# A nanobody against the Cyn operon transcriptional activator

We begin with a 112-residue nanobody, modelled against a sequence from the Cyn operon transcriptional activator of Pseudomonadota, possibly a single domain of the protein.

The target: MERLKRMSVFAKVVELGSFTAAARQLQMSVSSISQTVAKLEDDLQVKLLNRSTRSLGLTEAGKIYYQGCRRMLYEAPGGA

The starting nanobody: EVQLVESGGGLVQAGGSLRLSCVASGIIIERNVMAWYRQPPGNERDWVATIVGSRTLYADSVKGRFTVSRDNAKNTLYLQMNSLEPEDTATYYCWDTLNNIWGQGTLVTVSS

Modelled complex:
Amino acid sequence: MERLKRMSVFAKVVELGSFTAAARQLQMSVSSISQTVAKLEDDLQVKLLNRSTRSLGLTEAGKIYYQGCRRMLYEAPGGA
Amino acid sequence: EVQLVESGGGLVQAGGSLRLSCVASGIIIERNVMAWYRQPPGNERDWVATIVGSRTLYADSVKGRFTVSRDNAKNTLYLQMNSLEPEDTATYYCWDTLNNIWGQGTLVTVSS
Repeated sequence: MERLKRMSVFAKVVELGSFTAAARQLQMSVSSISQTVAKLEDDLQVKLLNRSTRSLGLTEAGKIYYQGCRRMLYEAPGGA
Repeated sequence: EVQLVESGGGLVQAGGSLRLSCVASGIIIERNVMAWYRQPPGNERDWVATIVGSRTLYADSVKGRFTVSRDNAKNTLYLQMNSLEPEDTATYYCWDTLNNIWGQGTLVTVSS
């Protein structure tokens, strides 16, 4: 349950390209969004996002994980 | 149906080597974030390694001794374990992080 919520938050950040935009849409604080993504990265032991003062980017792992999240959240069960 | 089947465990003397395999079905391991964990007797599962895309990451306790890899054609994840120590004794599990599916585990016992 908590895991699927974290995956959904991460997916929204990626879709909107912004922690601030995701925070607005999900009615969460930016701090809460950031902590949720950090917890997910900690559970996986890999960084999914590169953050800089100017932009938000996906790592290679982030791209792969995002595509997987989309399949699980929006697609048929059984994966691929 | 997602299934993960680990194999390759056994008894080995300290300083020895083993290669563990995890054969996956129902997923494409190349498209997932996959991990190895281990559970020493009487303890909780500890992270060993993660593989995703071209990245491999390792726990400090195994760096330089263990190597994770995959064979995409066989949809199989490997853990090469060298310079084994008695502290490496554990049941080793592969983990599909997206579906939250664990294999049954394979026991590695390292004797002194």

Every structure here, and every gain, loss or tie, is a computational estimate rather than a measurement. Numbering runs sequentially along each chain and follows no antibody scheme.

The nanobody sits on a mostly helical surface. In CDR1, Ile28 and Val33 touch target Ala80 and Tyr65, and the Arg31 backbone hydrogen-bonds to target Arg71. In CDR2, Thr50 and Ser54 hydrogen-bond to target Leu44 and Glu60, while Val52 rests on target Ala61 and Ile64. CDR3 reaches target Arg3, Leu44, Tyr65 and Gly68, and framework Trp47 lies against target Gln45.

Each round mutates the best design so far, which we call the parent.

## Round 1: Val33Phe

Val33Phe is far inferior by the score, so we keep the starting design. Valine in CDR1 nestles against target Tyr65, but with phenylalanine the model cannot place the nanobody reliably. The ring is probably too large for the space.

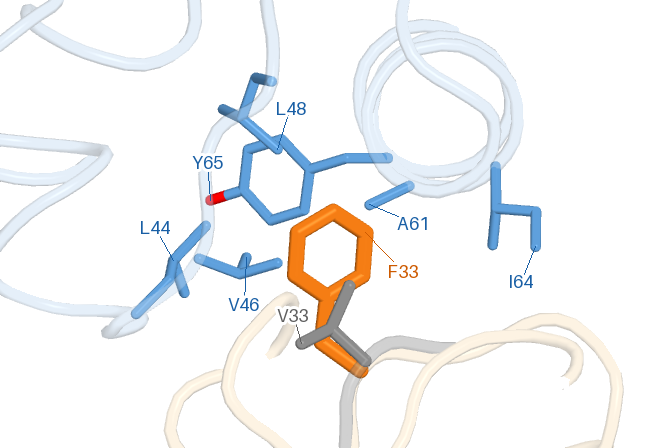
Val33Phe is laid onto the parent's pose near target Leu44, Ile64 and Tyr65, with the old side chain gray, the new one orange and target residues blue. These views use one predicted model apiece and draw its polar contacts as dashes; a bond that most other predictions lack is treated as absent in the text.

## Round 2: Gly26Asn

Gly26Asn scores level with the parent, which stays. Glycine grazes target Gly78 and Gly79, and asparagine finds no lasting partner. This edge of CDR1 seems to contribute little.

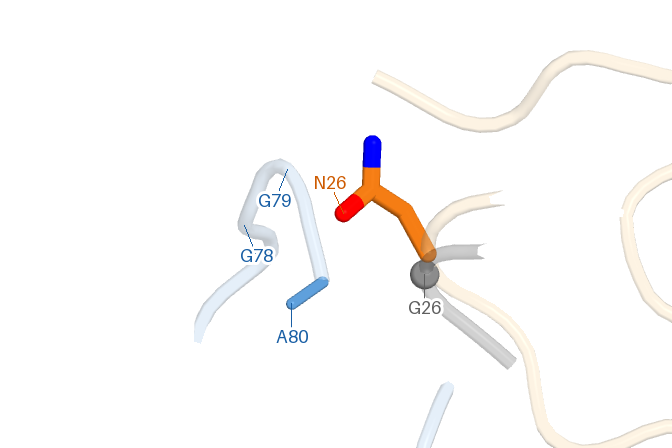
Gly26Asn is shown with target Gly78, Gly79 and Ala80.

## Round 3: Thr97Ile

With Thr97Ile, the nanobody is predicted to bind much more weakly, and we drop the mutation. This CDR3 threonine leans on target Leu44 and hydrogen-bonds through its backbone to target Arg3. Isoleucine, larger and lacking the hydroxyl, yields no trustworthy pose, which may reflect crowding.

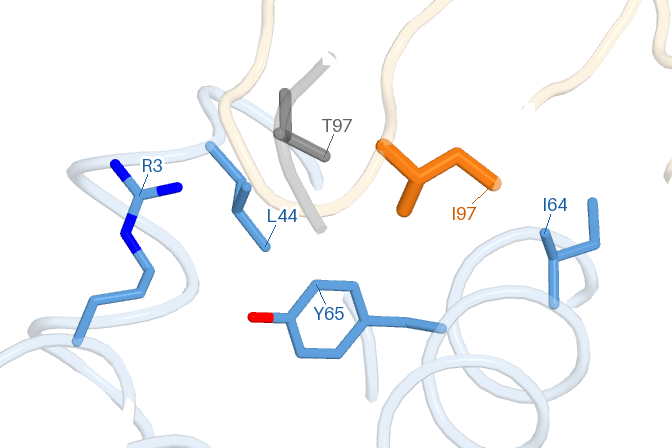
Thr97Ile appears among target Arg3, Leu44, Ile64 and Tyr65.

## Round 4: Arg55Tyr

Arg55Tyr is inferior by the score and is set aside. In CDR2, arginine only brushes target Glu60, whereas tyrosine presses against it. Meanwhile, the bond from binder Arg31 to target Arg71 disappears, so accommodating the ring may shift the nanobody.

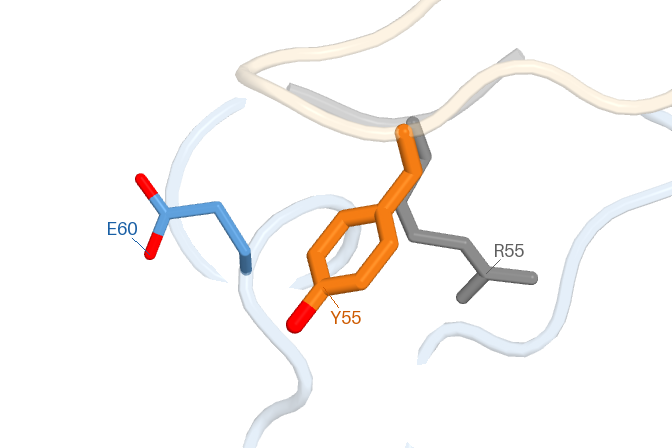
Arg55Tyr is drawn beside target Glu60.

## Round 5: Thr97Ser

Thr97Ser is predicted to bind more tightly and becomes the parent. Serine gives up threonine's backbone bond and packing, making only light contact with target Arg3, Leu44 and Tyr65. However, binder Val33 and Trp95 now both settle onto target Leu44. Removing a methyl group plausibly lets these neighbours close in, and a need for room would also explain isoleucine's result.

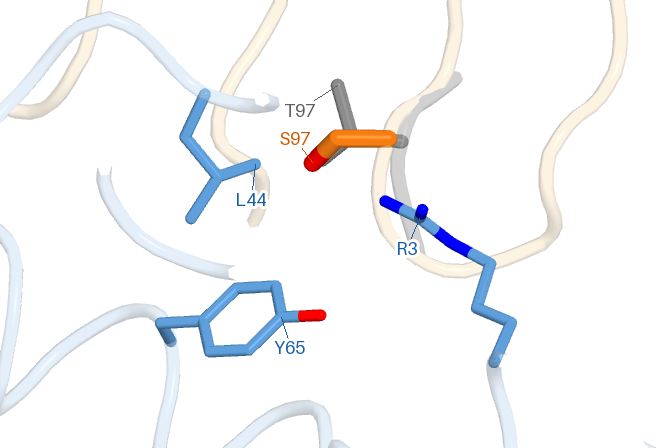
Thr97Ser sits among target Arg3, Leu44 and Tyr65.

## Round 6: Thr50Pro

Thr50Pro proves far inferior by the score, leaving the parent in place. This CDR2 threonine hydrogen-bonds to the backbone of target Leu44. Proline has no hydroxyl and constrains the chain, and either could explain why no dependable pose emerges.

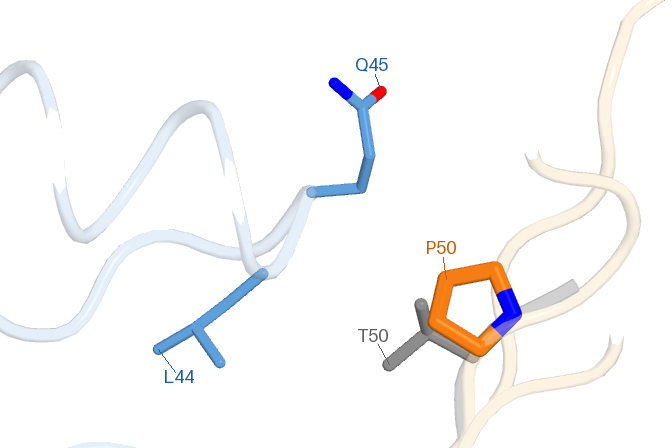
Thr50Pro is overlaid on the parent's pose beside target Leu44 and Gln45.

## Round 7: Leu98Tyr

Predicted binding is much weaker with Leu98Tyr, and leucine stays. From CDR3, leucine lies against target Tyr65 and Gly68. Tyrosine keeps those contacts and adds target Met7 and Met72, but binder Ser54 loses its hydrogen bonds to target Glu60. The larger ring may pry CDR2 out of position.

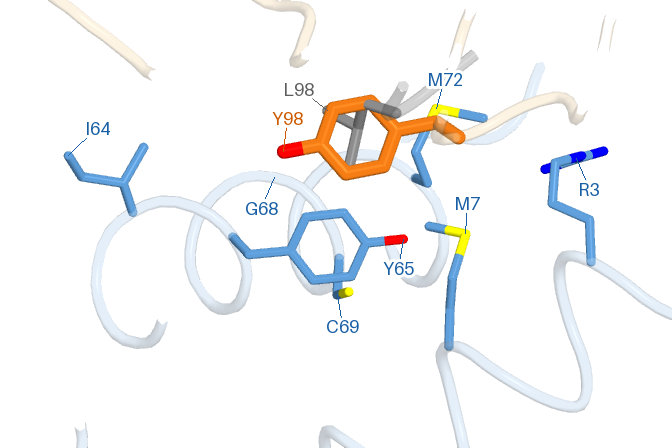
Leu98Tyr is shown with target residues including Met7, Tyr65, Gly68 and Met72.

## Round 8: Arg55Gly

Arg55Gly makes no real difference to the score and is not adopted. Glycine skims target Glu60 just as arginine does. The positive charge therefore looks dispensable, and tyrosine's penalty more likely comes from its ring.

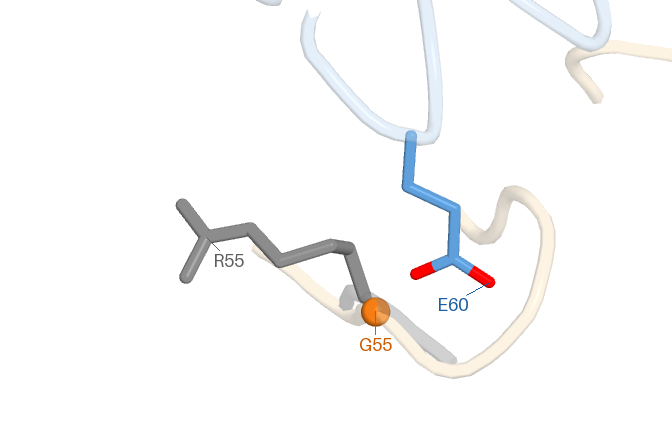
Arg55Gly appears next to target Glu60.

## Round 9: Trp95Lys

The Trp95Lys variant is predicted to bind more weakly, so we retain tryptophan. This broad CDR3 side chain covers target Arg3 and Leu44. With lysine, the nanobody adopts a different pose, and the new residue just grazes target Leu56. A flexible, positively charged chain is probably a poor partner for arginine and leucine.

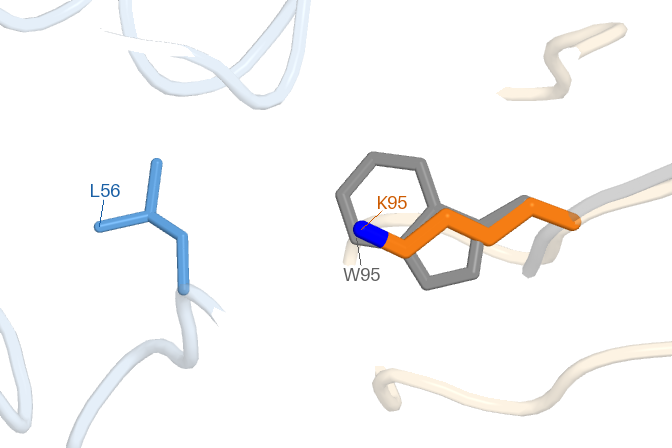
Trp95Lys is shown near target Leu56, with the parent laid onto the new pose.

## Round 10: Thr56Leu/Leu57Ser

Thr56Leu/Leu57Ser is superior by the score, and both CDR2 mutations carry forward. Position 56 has no stable target contact before or after. Position 57 trades packing on target Val46 for a hydrogen bond to the backbone of target Gln45. A polar group may suit that loop, but because the mutations arrive together, we cannot credit either alone.

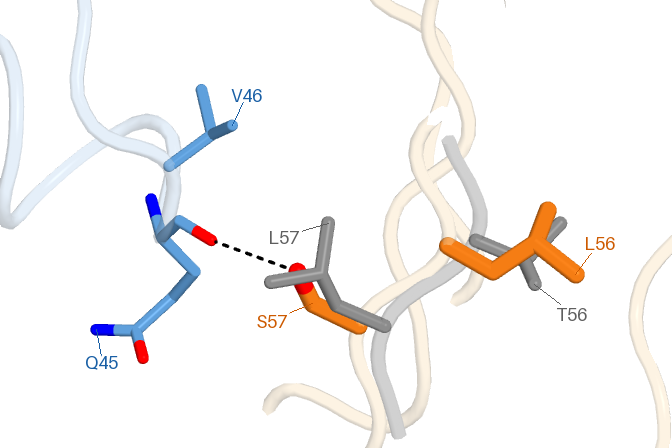
Thr56Leu/Leu57Ser is drawn with target Gln45 and Val46.

## Round 11: Ser54Arg

Ser54Arg is inferior by the score, and the parent stands. Serine grips target Glu60 through both backbone and side-chain hydrogen bonds, while arginine hardly reaches it. Binder Trp95 gains contact with target Arg3, yet the design still falls behind. Close-range geometry seems to matter more here than opposite charge.

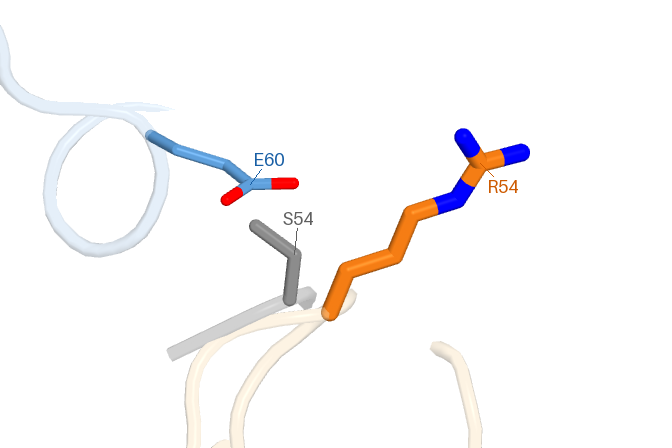
Ser54Arg is pictured beside target Glu60.

## Round 12: Asn99His

Asn99His leaves predicted binding essentially unchanged, so asparagine remains. It lightly touches target Arg3 and Met72 from CDR3, whereas histidine rests more fully on Met72. That closer contact brings no evident benefit.

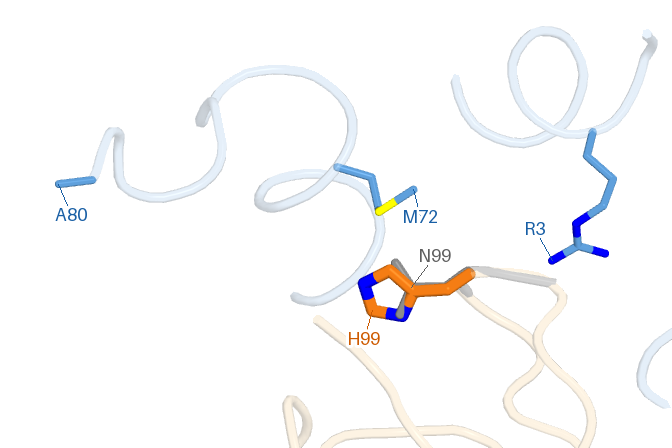
Asn99His appears with target Arg3, Met72 and Ala80.

## Round 13: Gly53Ala

By the score, Gly53Ala is far inferior, and we discard it. This CDR2 glycine passes close to target Glu60 and Ile64. Alanine presses on Glu60, and neighbouring Ser54 loses its backbone bond to that residue, although binder Trp95 gains contact with target Arg3 and Asp43. Even a methyl group may distort the loop.

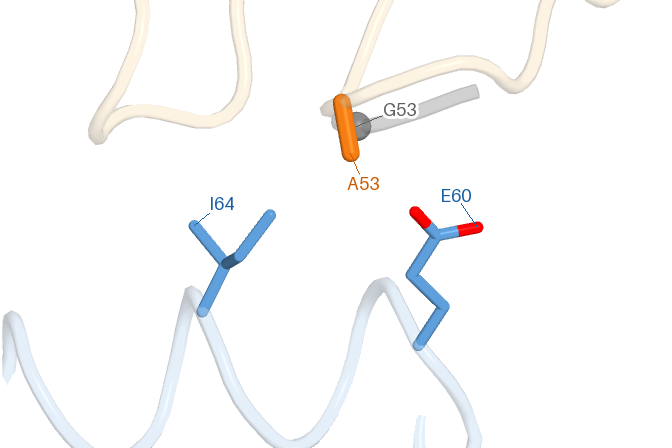
Gly53Ala is shown by target Glu60 and Ile64.

## Round 14: Leu98Tyr

On the current parent, Leu98Tyr is again predicted to bind much more weakly and is left behind. Leucine here touches target Met7, Tyr65, Gly68 and Met72, with a backbone bond to target Arg3. Tyrosine loses Met7 and that bond, while gaining a hydrogen bond to the backbone of target Ile64, and binder Trp95 picks up Arg3. The details differ between parents, but both results suggest that the ring fits poorly.

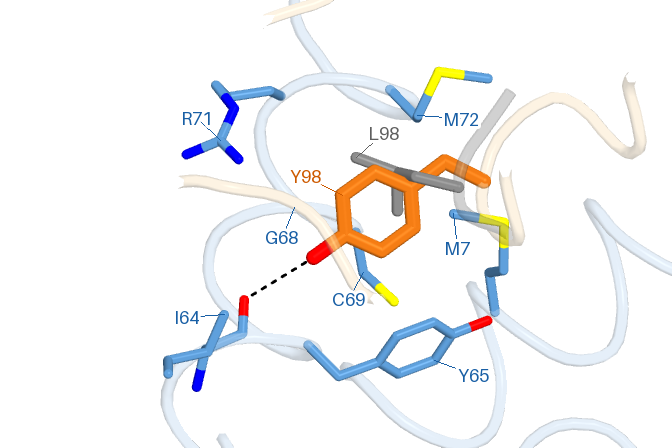
Leu98Tyr is drawn among target residues including Met7, Ile64, Tyr65 and Met72.

## Round 15: Ser57Asn

Ser57Asn comes out superior by the score and becomes the parent. Asparagine preserves serine's hydrogen bond to the backbone of target Gln45, perhaps with better geometry. Binder Trp95 also gains contact with target Arg3, but so it does in several inferior variants, so the contacts do not fully explain the gain.

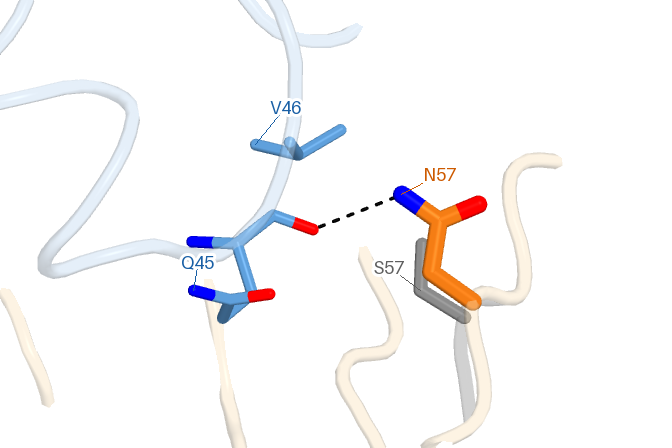
Ser57Asn sits beside target Gln45 and Val46.

## Round 16: Thr50Gln

Thr50Gln is predicted to bind far more weakly, and threonine stays. Its bond to the backbone of target Leu44 gives way to a complex the model cannot settle on. Glutamine can form hydrogen bonds, so, taken with proline, this suggests a need for a short polar side chain.

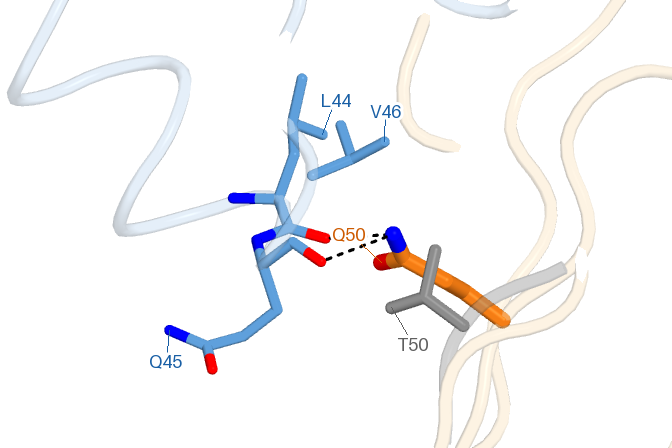
Thr50Gln is shown with target Leu44, Gln45 and Val46.

## Round 17: Gly53His

Gly53His is far inferior by the score, so the parent holds. Histidine keeps glycine's faint contact with target Glu60 but not with Ile64. As with alanine, binder Ser54 loses its backbone bond to Glu60, suggesting that this loop needs glycine's small size or backbone freedom.

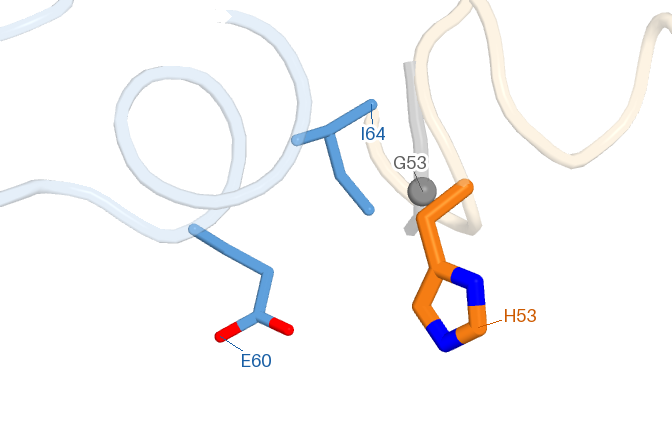
Gly53His appears near target Glu60 and Ile64.

## The resulting design

The best design comes from round 15 and carries Thr56Leu/Leu57Asn/Thr97Ser. It is far superior to the start by the score, and its interface is predicted with confidence.

Its sequence: EVQLVESGGGLVQAGGSLRLSCVASGIIIERNVMAWYRQPPGNERDWVATIVGSRLNYADSVKGRFTVSRDNAKNTLYLQMNSLEPEDTATYYCWDSLNNIWGQGTLVTVSS

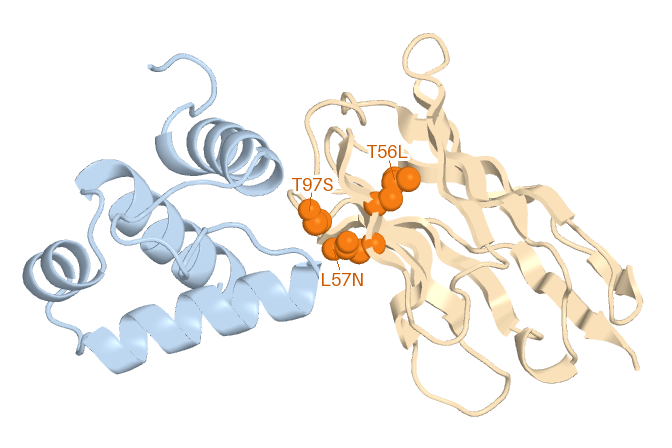
The whole complex shows the target in pale blue, the binder in pale orange and the side chains that differ from the start as orange spheres.

## What this target wants

The predictions favor a closely fitted hydrophobic centre. Binder Val33 meets target Leu44 and Tyr65, Val52 meets Ala61 and Ile64, and Leu98 lies across Met7, Tyr65, Gly68 and Met72. Tryptophan suits binder position 95, covering target Arg3, Asp43 and Leu44, while a small serine at 97 appears to leave it room.

Around that centre, they favor compact polar side chains. Binder Thr50 and Asn57 hydrogen-bond to the backbone at target Leu44 and Gln45, and Ser54, preceded by Gly53, holds target Glu60. The final model also has binder Tyr37 bonding to the target's Asp43 backbone, and the backbones of binder Arg31 and Ser97 bonding to target Arg71 and Arg3.

The predictions disfavor added bulk at binder positions 33, 53, 97 and 98, proline or glutamine at 50, arginine at 54, tyrosine at 55 and lysine at 95. Extra contact alone is no guarantee of a gain, especially when an existing hydrogen bond is lost with it.